# Side-chain changes in a minibinder against Bacteroides acyl carrier protein

The target is acyl carrier protein from Bacteroides.

Target sequence: MITNEEIMDVMRAVLKTDVDESTSQNNCEKWDSMNHLNLVIELEDTFEVEFEPNEISLMKSFSDIKNIIANKLQ

Starting minibinder sequence: SVTAKEAVVRFLQLWKHHLFTGGKVEPSRVRESFESYKEKAKGTDIEELIQFFLDNFEEMGEEDYDELIEKVKAQ

In silico complex, binder last:
Amino acid sequence: MITNEEIMDVMRAVLKTDVDESTSQNNCEKWDSMNHLNLVIELEDTFEVEFEPNEISLMKSFSDIKNIIANKLQ
Amino acid sequence: SVTAKEAVVRFLQLWKHHLFTGGKVEPSRVRESFESYKEKAKGTDIEELIQFFLDNFEEMGEEDYDELIEKVKAQ
Repeated sequence: MITNEEIMDVMRAVLKTDVDESTSQNNCEKWDSMNHLNLVIELEDTFEVEFEPNEISLMKSFSDIKNIIANKLQ
Repeated sequence: SVTAKEAVVRFLQLWKHHLFTGGKVEPSRVRESFESYKEKAKGTDIEELIQFFLDNFEEMGEEDYDELIEKVKAQ
């Protein structure tokens, strides 16, 4: 079972800034296109999933990441 | 955890997709990210392939990315 804190810890490590449940590309300057790809890779490694291109393009916030991971693990 | 090889292959695949579907990024940001991957691959045959990428990526076409990906996989 994957927790919110586990997801946010990955985000903190990649983005090198504080993260909470309201964090998004709109309010996080460190979440640029290169860090987006780095984040995808680290999430894939940590949670042992592989994201599809459409899923990657929809990952714009903590909430998006949580929902996408939950849907993949169904 | 993934090996340096697996991480580099996946990053090159994602970066290739990003770049050749209209994505943009500053060359300095690409260098910064791949320097991190080069450090993870330090002391391996993959380190040289990452250095080749760093030296050439601004001139690489799609086929060059495919070739590099296969070379990394073969290590």

All structures and binding effects described here are computed predictions, not measurements.

## Helix 1 and the N-terminal loop

The first trial, R10K+L14V, comes out far behind the starting design in the prediction. In the starting binder's helix 1, Arg10 forms salt bridges with target Glu44 and Glu50 and a hydrogen bond to the backbone of target Phe51, while Leu14 rests on target Val40 and Ile41. The variant cannot be placed reliably on the target, so its contacts are unknown. Lysine lacks arginine's broad hydrogen-bonding head and valine is shorter than leucine, so either change could be responsible. Neither is kept.

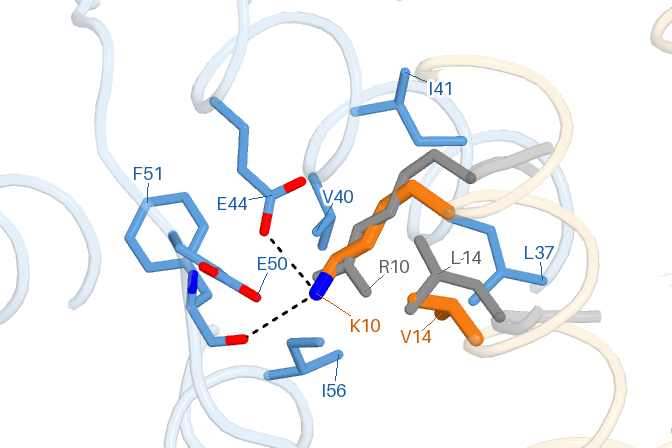
R10K+L14V, with old side chains in gray, new ones in orange, and target residues including Val40, Ile41, Glu44, Glu50 and Phe51 in blue. Dashes in these pictures mark polar contacts in a single prediction; the text follows the consensus of the predictions, so the two can differ.

V2M is expected to enhance affinity and gives the best design so far. Val2, in the binder's N-terminal loop, only grazes target Asp45. Methionine lies against both Ile41 and Asp45 of the target, and its backbone hydrogen-bonds to Asp45. The longer side chain probably helps by reaching nonpolar surface that valine cannot.

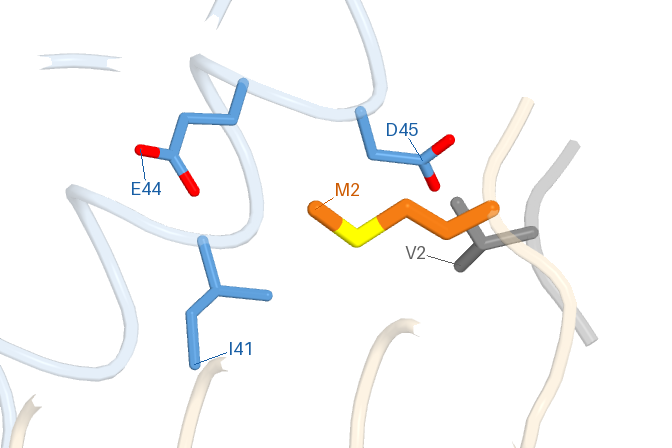
V2M beside target Ile41, Glu44 and Asp45.

## The start of helix 2 and the N-terminal loop

P27A leaves predicted affinity about the same and is not carried forward. Neither proline nor alanine makes a lasting target contact from this position in helix 2. Binder Arg29 gains a hydrogen bond to target Asn35, with no evident benefit.

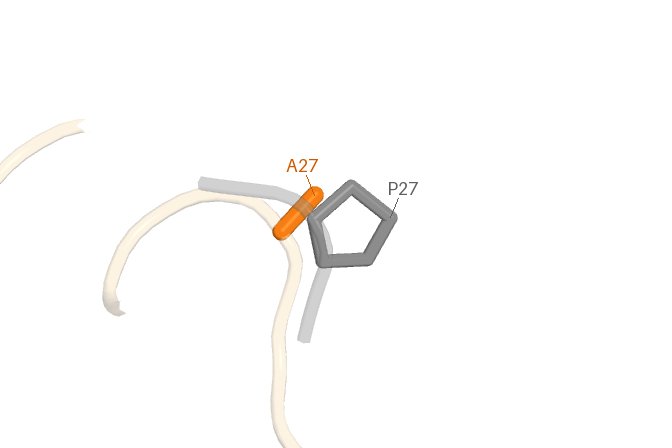
P27A, with no target residue near enough to be drawn.

M2H comes out behind the best design so far in the prediction. Histidine keeps the backbone hydrogen bond and the packing with target Asp45 but loses target Ile41. This suggests that methionine's advantage lies in its nonpolar reach, and Met2 stays.

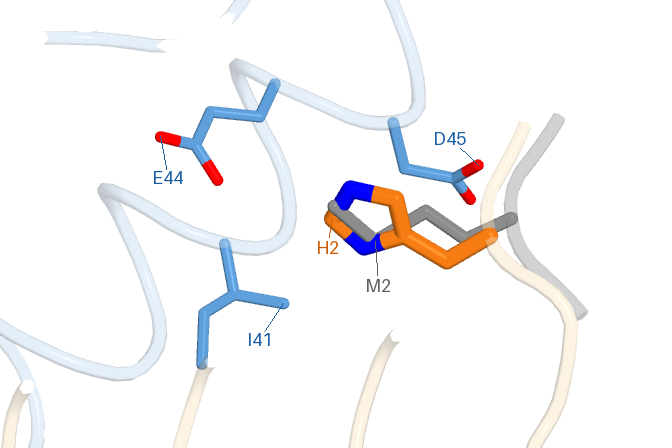
M2H beside target Ile41, Glu44 and Asp45.

## Around target Met34

F11L comes out ahead in the prediction and is kept. Leucine in helix 1 touches target Met34 and Ile41, as phenylalanine does. Nearby, binder Leu14 picks up target Leu37, while binder His18 loses that residue and binder Val25 loses target Met34. The smaller side chain may let the helix settle more comfortably, although the contacts alone do not establish why.

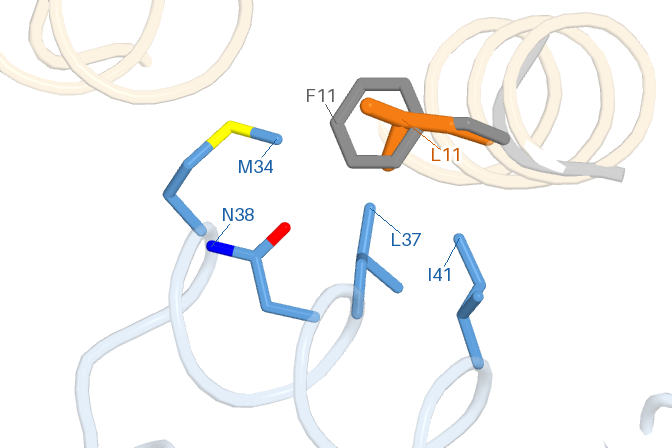
F11L among target Met34, Leu37, Asn38 and Ile41.

With R29T, the prediction is about level, so the binder retains Arg29. In helix 2, arginine makes a salt bridge with target Asp32 and a hydrogen bond to target Asn35. Threonine instead hydrogen-bonds to Asp32 and sits against it and target Met34. Binder Leu11 gains target Leu37, binder Trp15 and His18 gain target Ser33, and binder Leu14 loses target Val40. These exchanges appear to cancel.

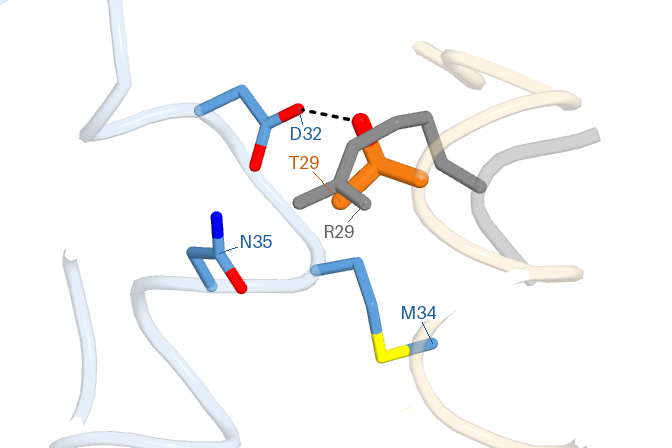
R29T near target Asp32, Met34 and Asn35.

S33R is expected to reduce affinity sharply and is dropped. The binder's Ser33, in helix 2, fits against target Met34 and hydrogen-bonds to target Asn38. Arginine retains a hydrogen bond to Asn38 and adds a salt bridge with target Glu42, but no longer touches Met34. Among other shifts, binder Leu11 and Val30 lose Met34 too. The bulky side chain probably disrupts nonpolar packing that is worth more than the new charge pair.

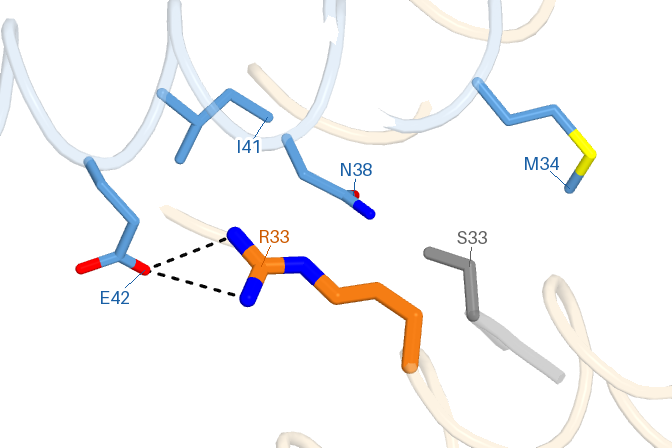
Binder S33R with target Met34, Asn38, Ile41 and Glu42.

V30I falls far behind in the prediction, and Val30 stays. Both residues contact target Met34 from helix 2, so the contacts do not explain the loss. There may simply be no room for an extra carbon.

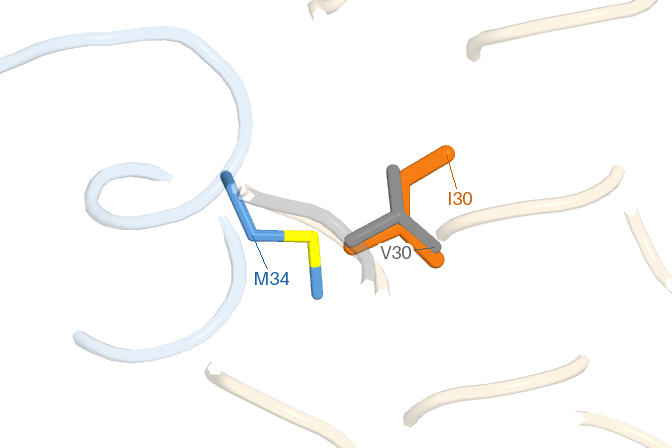
V30I next to target Met34.

## Helix 1 and the target's acidic residues

A7K is expected to enhance affinity and joins V2M and F11L in the best design so far. Ala7, in the binder's helix 1, scarcely reaches target Ile41. Lysine lies along target Ile41 and Asp45 and forms salt bridges with target Glu42 and Asp45. Its hydrocarbon stem and positive tip seem well matched to a nonpolar spot bordered by acids.

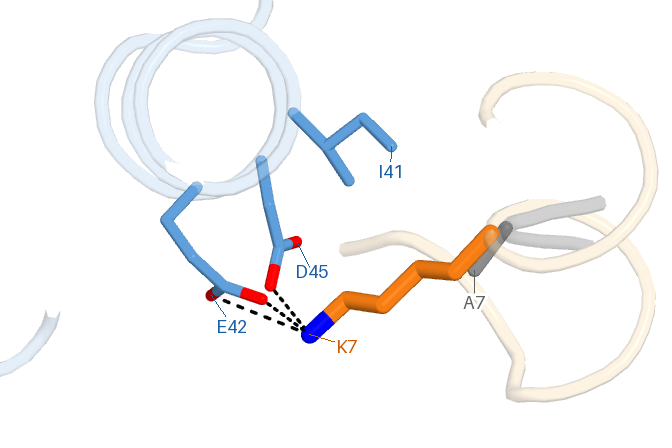
A7K facing target Ile41, Glu42 and Asp45.

K7H+W15V comes out about even in the prediction, and neither change is adopted. Histidine still touches target Ile41 but replaces lysine's salt bridges with a hydrogen bond to target Asp45. Further along helix 1, valine keeps tryptophan's contact with target Met34 and loses target Leu37. Both changes could be neutral, or one could offset the other.

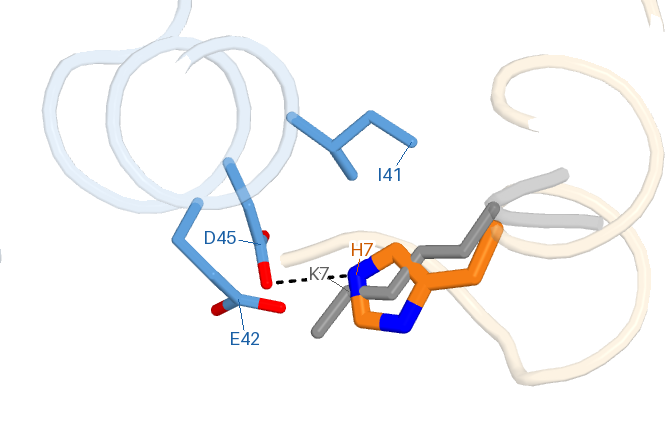
K7H facing target Ile41, Glu42 and Asp45.

## The target's Asp32 loop and the neighboring nonpolar patch

R29E is expected to reduce affinity, so it is set aside. Arginine's salt bridge with target Asp32 and hydrogen bond to target Asn35 disappear. Glutamate still touches Asp32 but brings a negative charge beside it. Since threonine is tolerated here, repulsion is a likelier cause than the missing salt bridge.

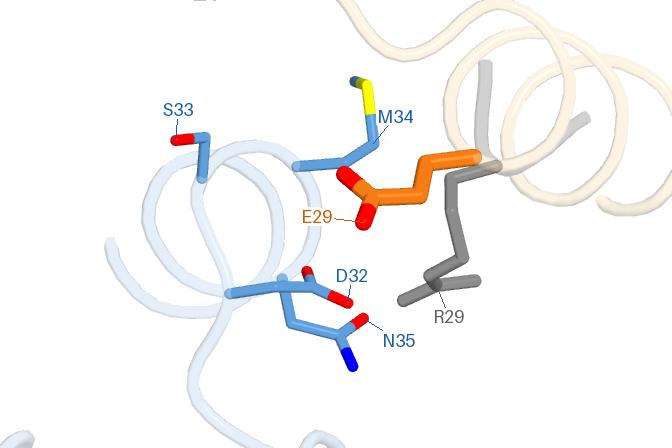
R29E near target Asp32, Ser33, Met34 and Asn35.

The prediction puts L14I far behind the best design so far, and Leu14 remains. Isoleucine meets the same target residues from helix 1, namely Leu37, Val40 and Ile41, and binder Arg10, His17 and His18 even gain contacts. None of this accounts for the result. Branching next to the backbone may fit the patch poorly or suit the helix less well.

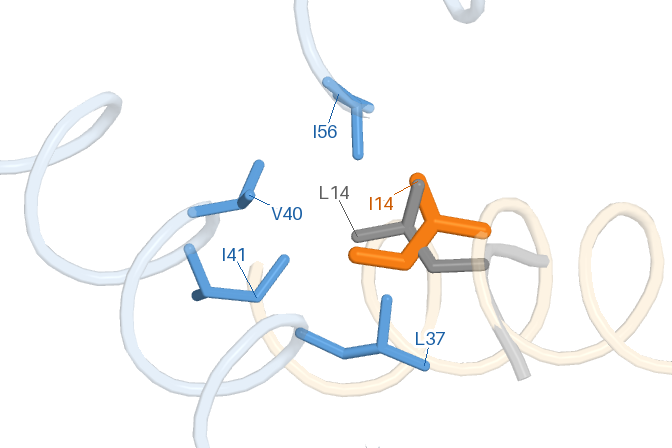
L14I against target Leu37, Val40, Ile41 and Ile56.

R29F makes little difference to predicted affinity and is not kept. Phenylalanine trades arginine's polar bonds for packing against target Lys30 and Asp32. Much as with threonine, binder Leu11 gains target Leu37, binder Trp15 and His18 reach target Ser33, and binder Leu14 loses target Val40. Position 29 thus appears to accept quite different shapes, with only the acidic one penalized.

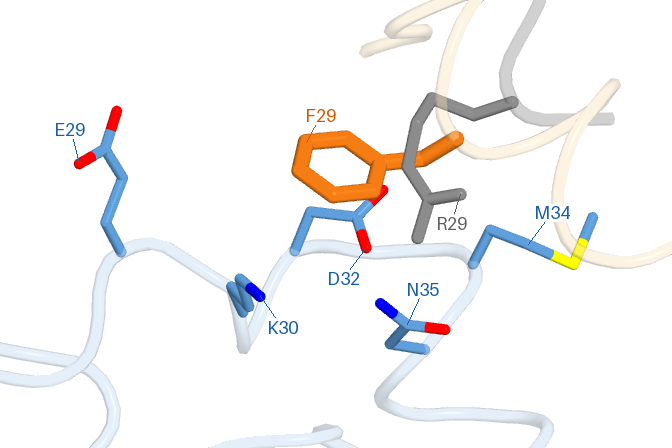
R29F near target Glu29, Lys30, Asp32, Met34 and Asn35.

## The later turns of helices 1 and 2 and the following loop

W15L+S36E comes out ahead in the prediction, and both changes are carried forward. In helix 1, leucine keeps tryptophan's contact with target Leu37 and gives up target Met34. In helix 2, binder Ser36 has no stable target partner, whereas glutamate forms a salt bridge with target Lys16. The charge pair and the smaller nonpolar residue are both plausible contributors, and this trial cannot separate them.

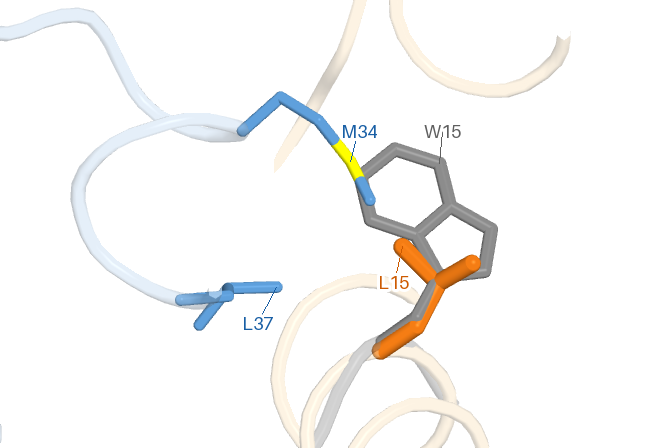
W15L beside target Met34 and Leu37.

Y37I is expected to leave affinity essentially unchanged, so Tyr37 stays in the binder's helix 2. Tyrosine only brushes target Ile41 and Glu42, and isoleucine makes no persistent contact. Binder Leu11 gains target Leu37 while binder Met2 loses target Ile41. In this design, the tyrosine seems to add little to the interface.

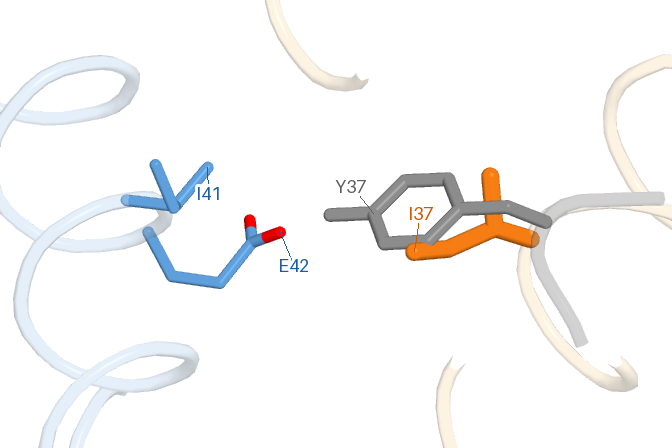
Y37I near target Ile41 and Glu42.

D45P, in a binder loop, comes out level in the prediction and is not adopted. Neither the binder's aspartate nor the proline replacing it engages the target consistently, which fits the lack of effect.

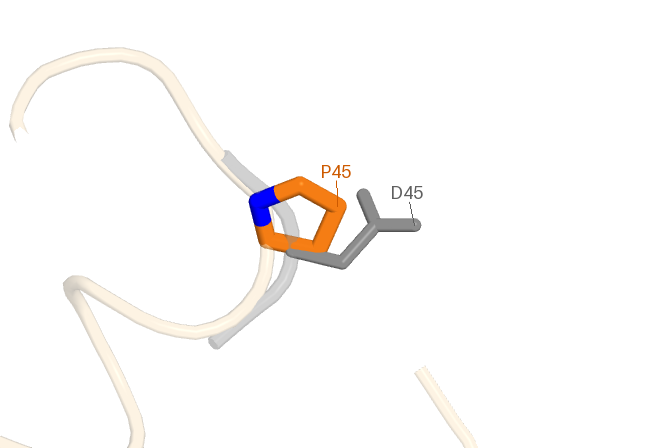
Binder D45P, with no target residue close enough to show.

## What the target wants from a binder

The best design overall carries V2M+A7K+F11L+W15L+S36E. It comes out far ahead of the starting design in the prediction, and its interface is modelled with confidence.

Final sequence: SMTAKEKVVRLLQLLKHHLFTGGKVEPSRVRESFEEYKEKAKGTDIEELIQFFLDNFEEMGEEDYDELIEKVKAQ

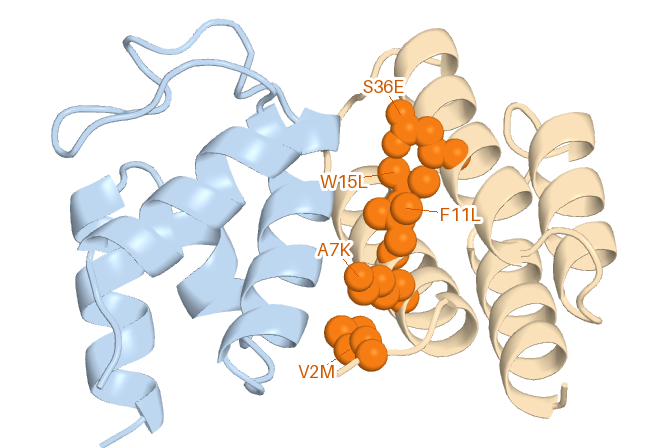
The whole final complex, with the target in pale blue, the binder in pale orange and the side chains that differ from the start as orange spheres.

The predictions favor closely fitted nonpolar cover for target Met34, Leu37, Val40 and Ile41. Leucines at binder positions 11, 14 and 15 supply much of it, though Leu15 is never tested alone, and methionine at position 2 extends it. On helix 2, they favor compact Val30 and Ser33 beside target Met34.

Around this patch, the favored design offers complementary charges: binder Lys7 for target Glu42 and Asp45, binder Arg10 for target Glu44, and binder Glu36 for target Lys16. Of these, only Lys7 is supported by a single change. Binder Arg29 pairs with target Asp32, but threonine or phenylalanine does about as well, and the changes tried at binder positions 27, 37 and 45 make little difference.

The predictions argue against an acid at binder position 29, histidine at 2, the combination R10K+L14V, and isoleucine at 14. They also disfavor the added bulk of isoleucine at 30 and arginine at 33, even though the latter brings a new salt bridge.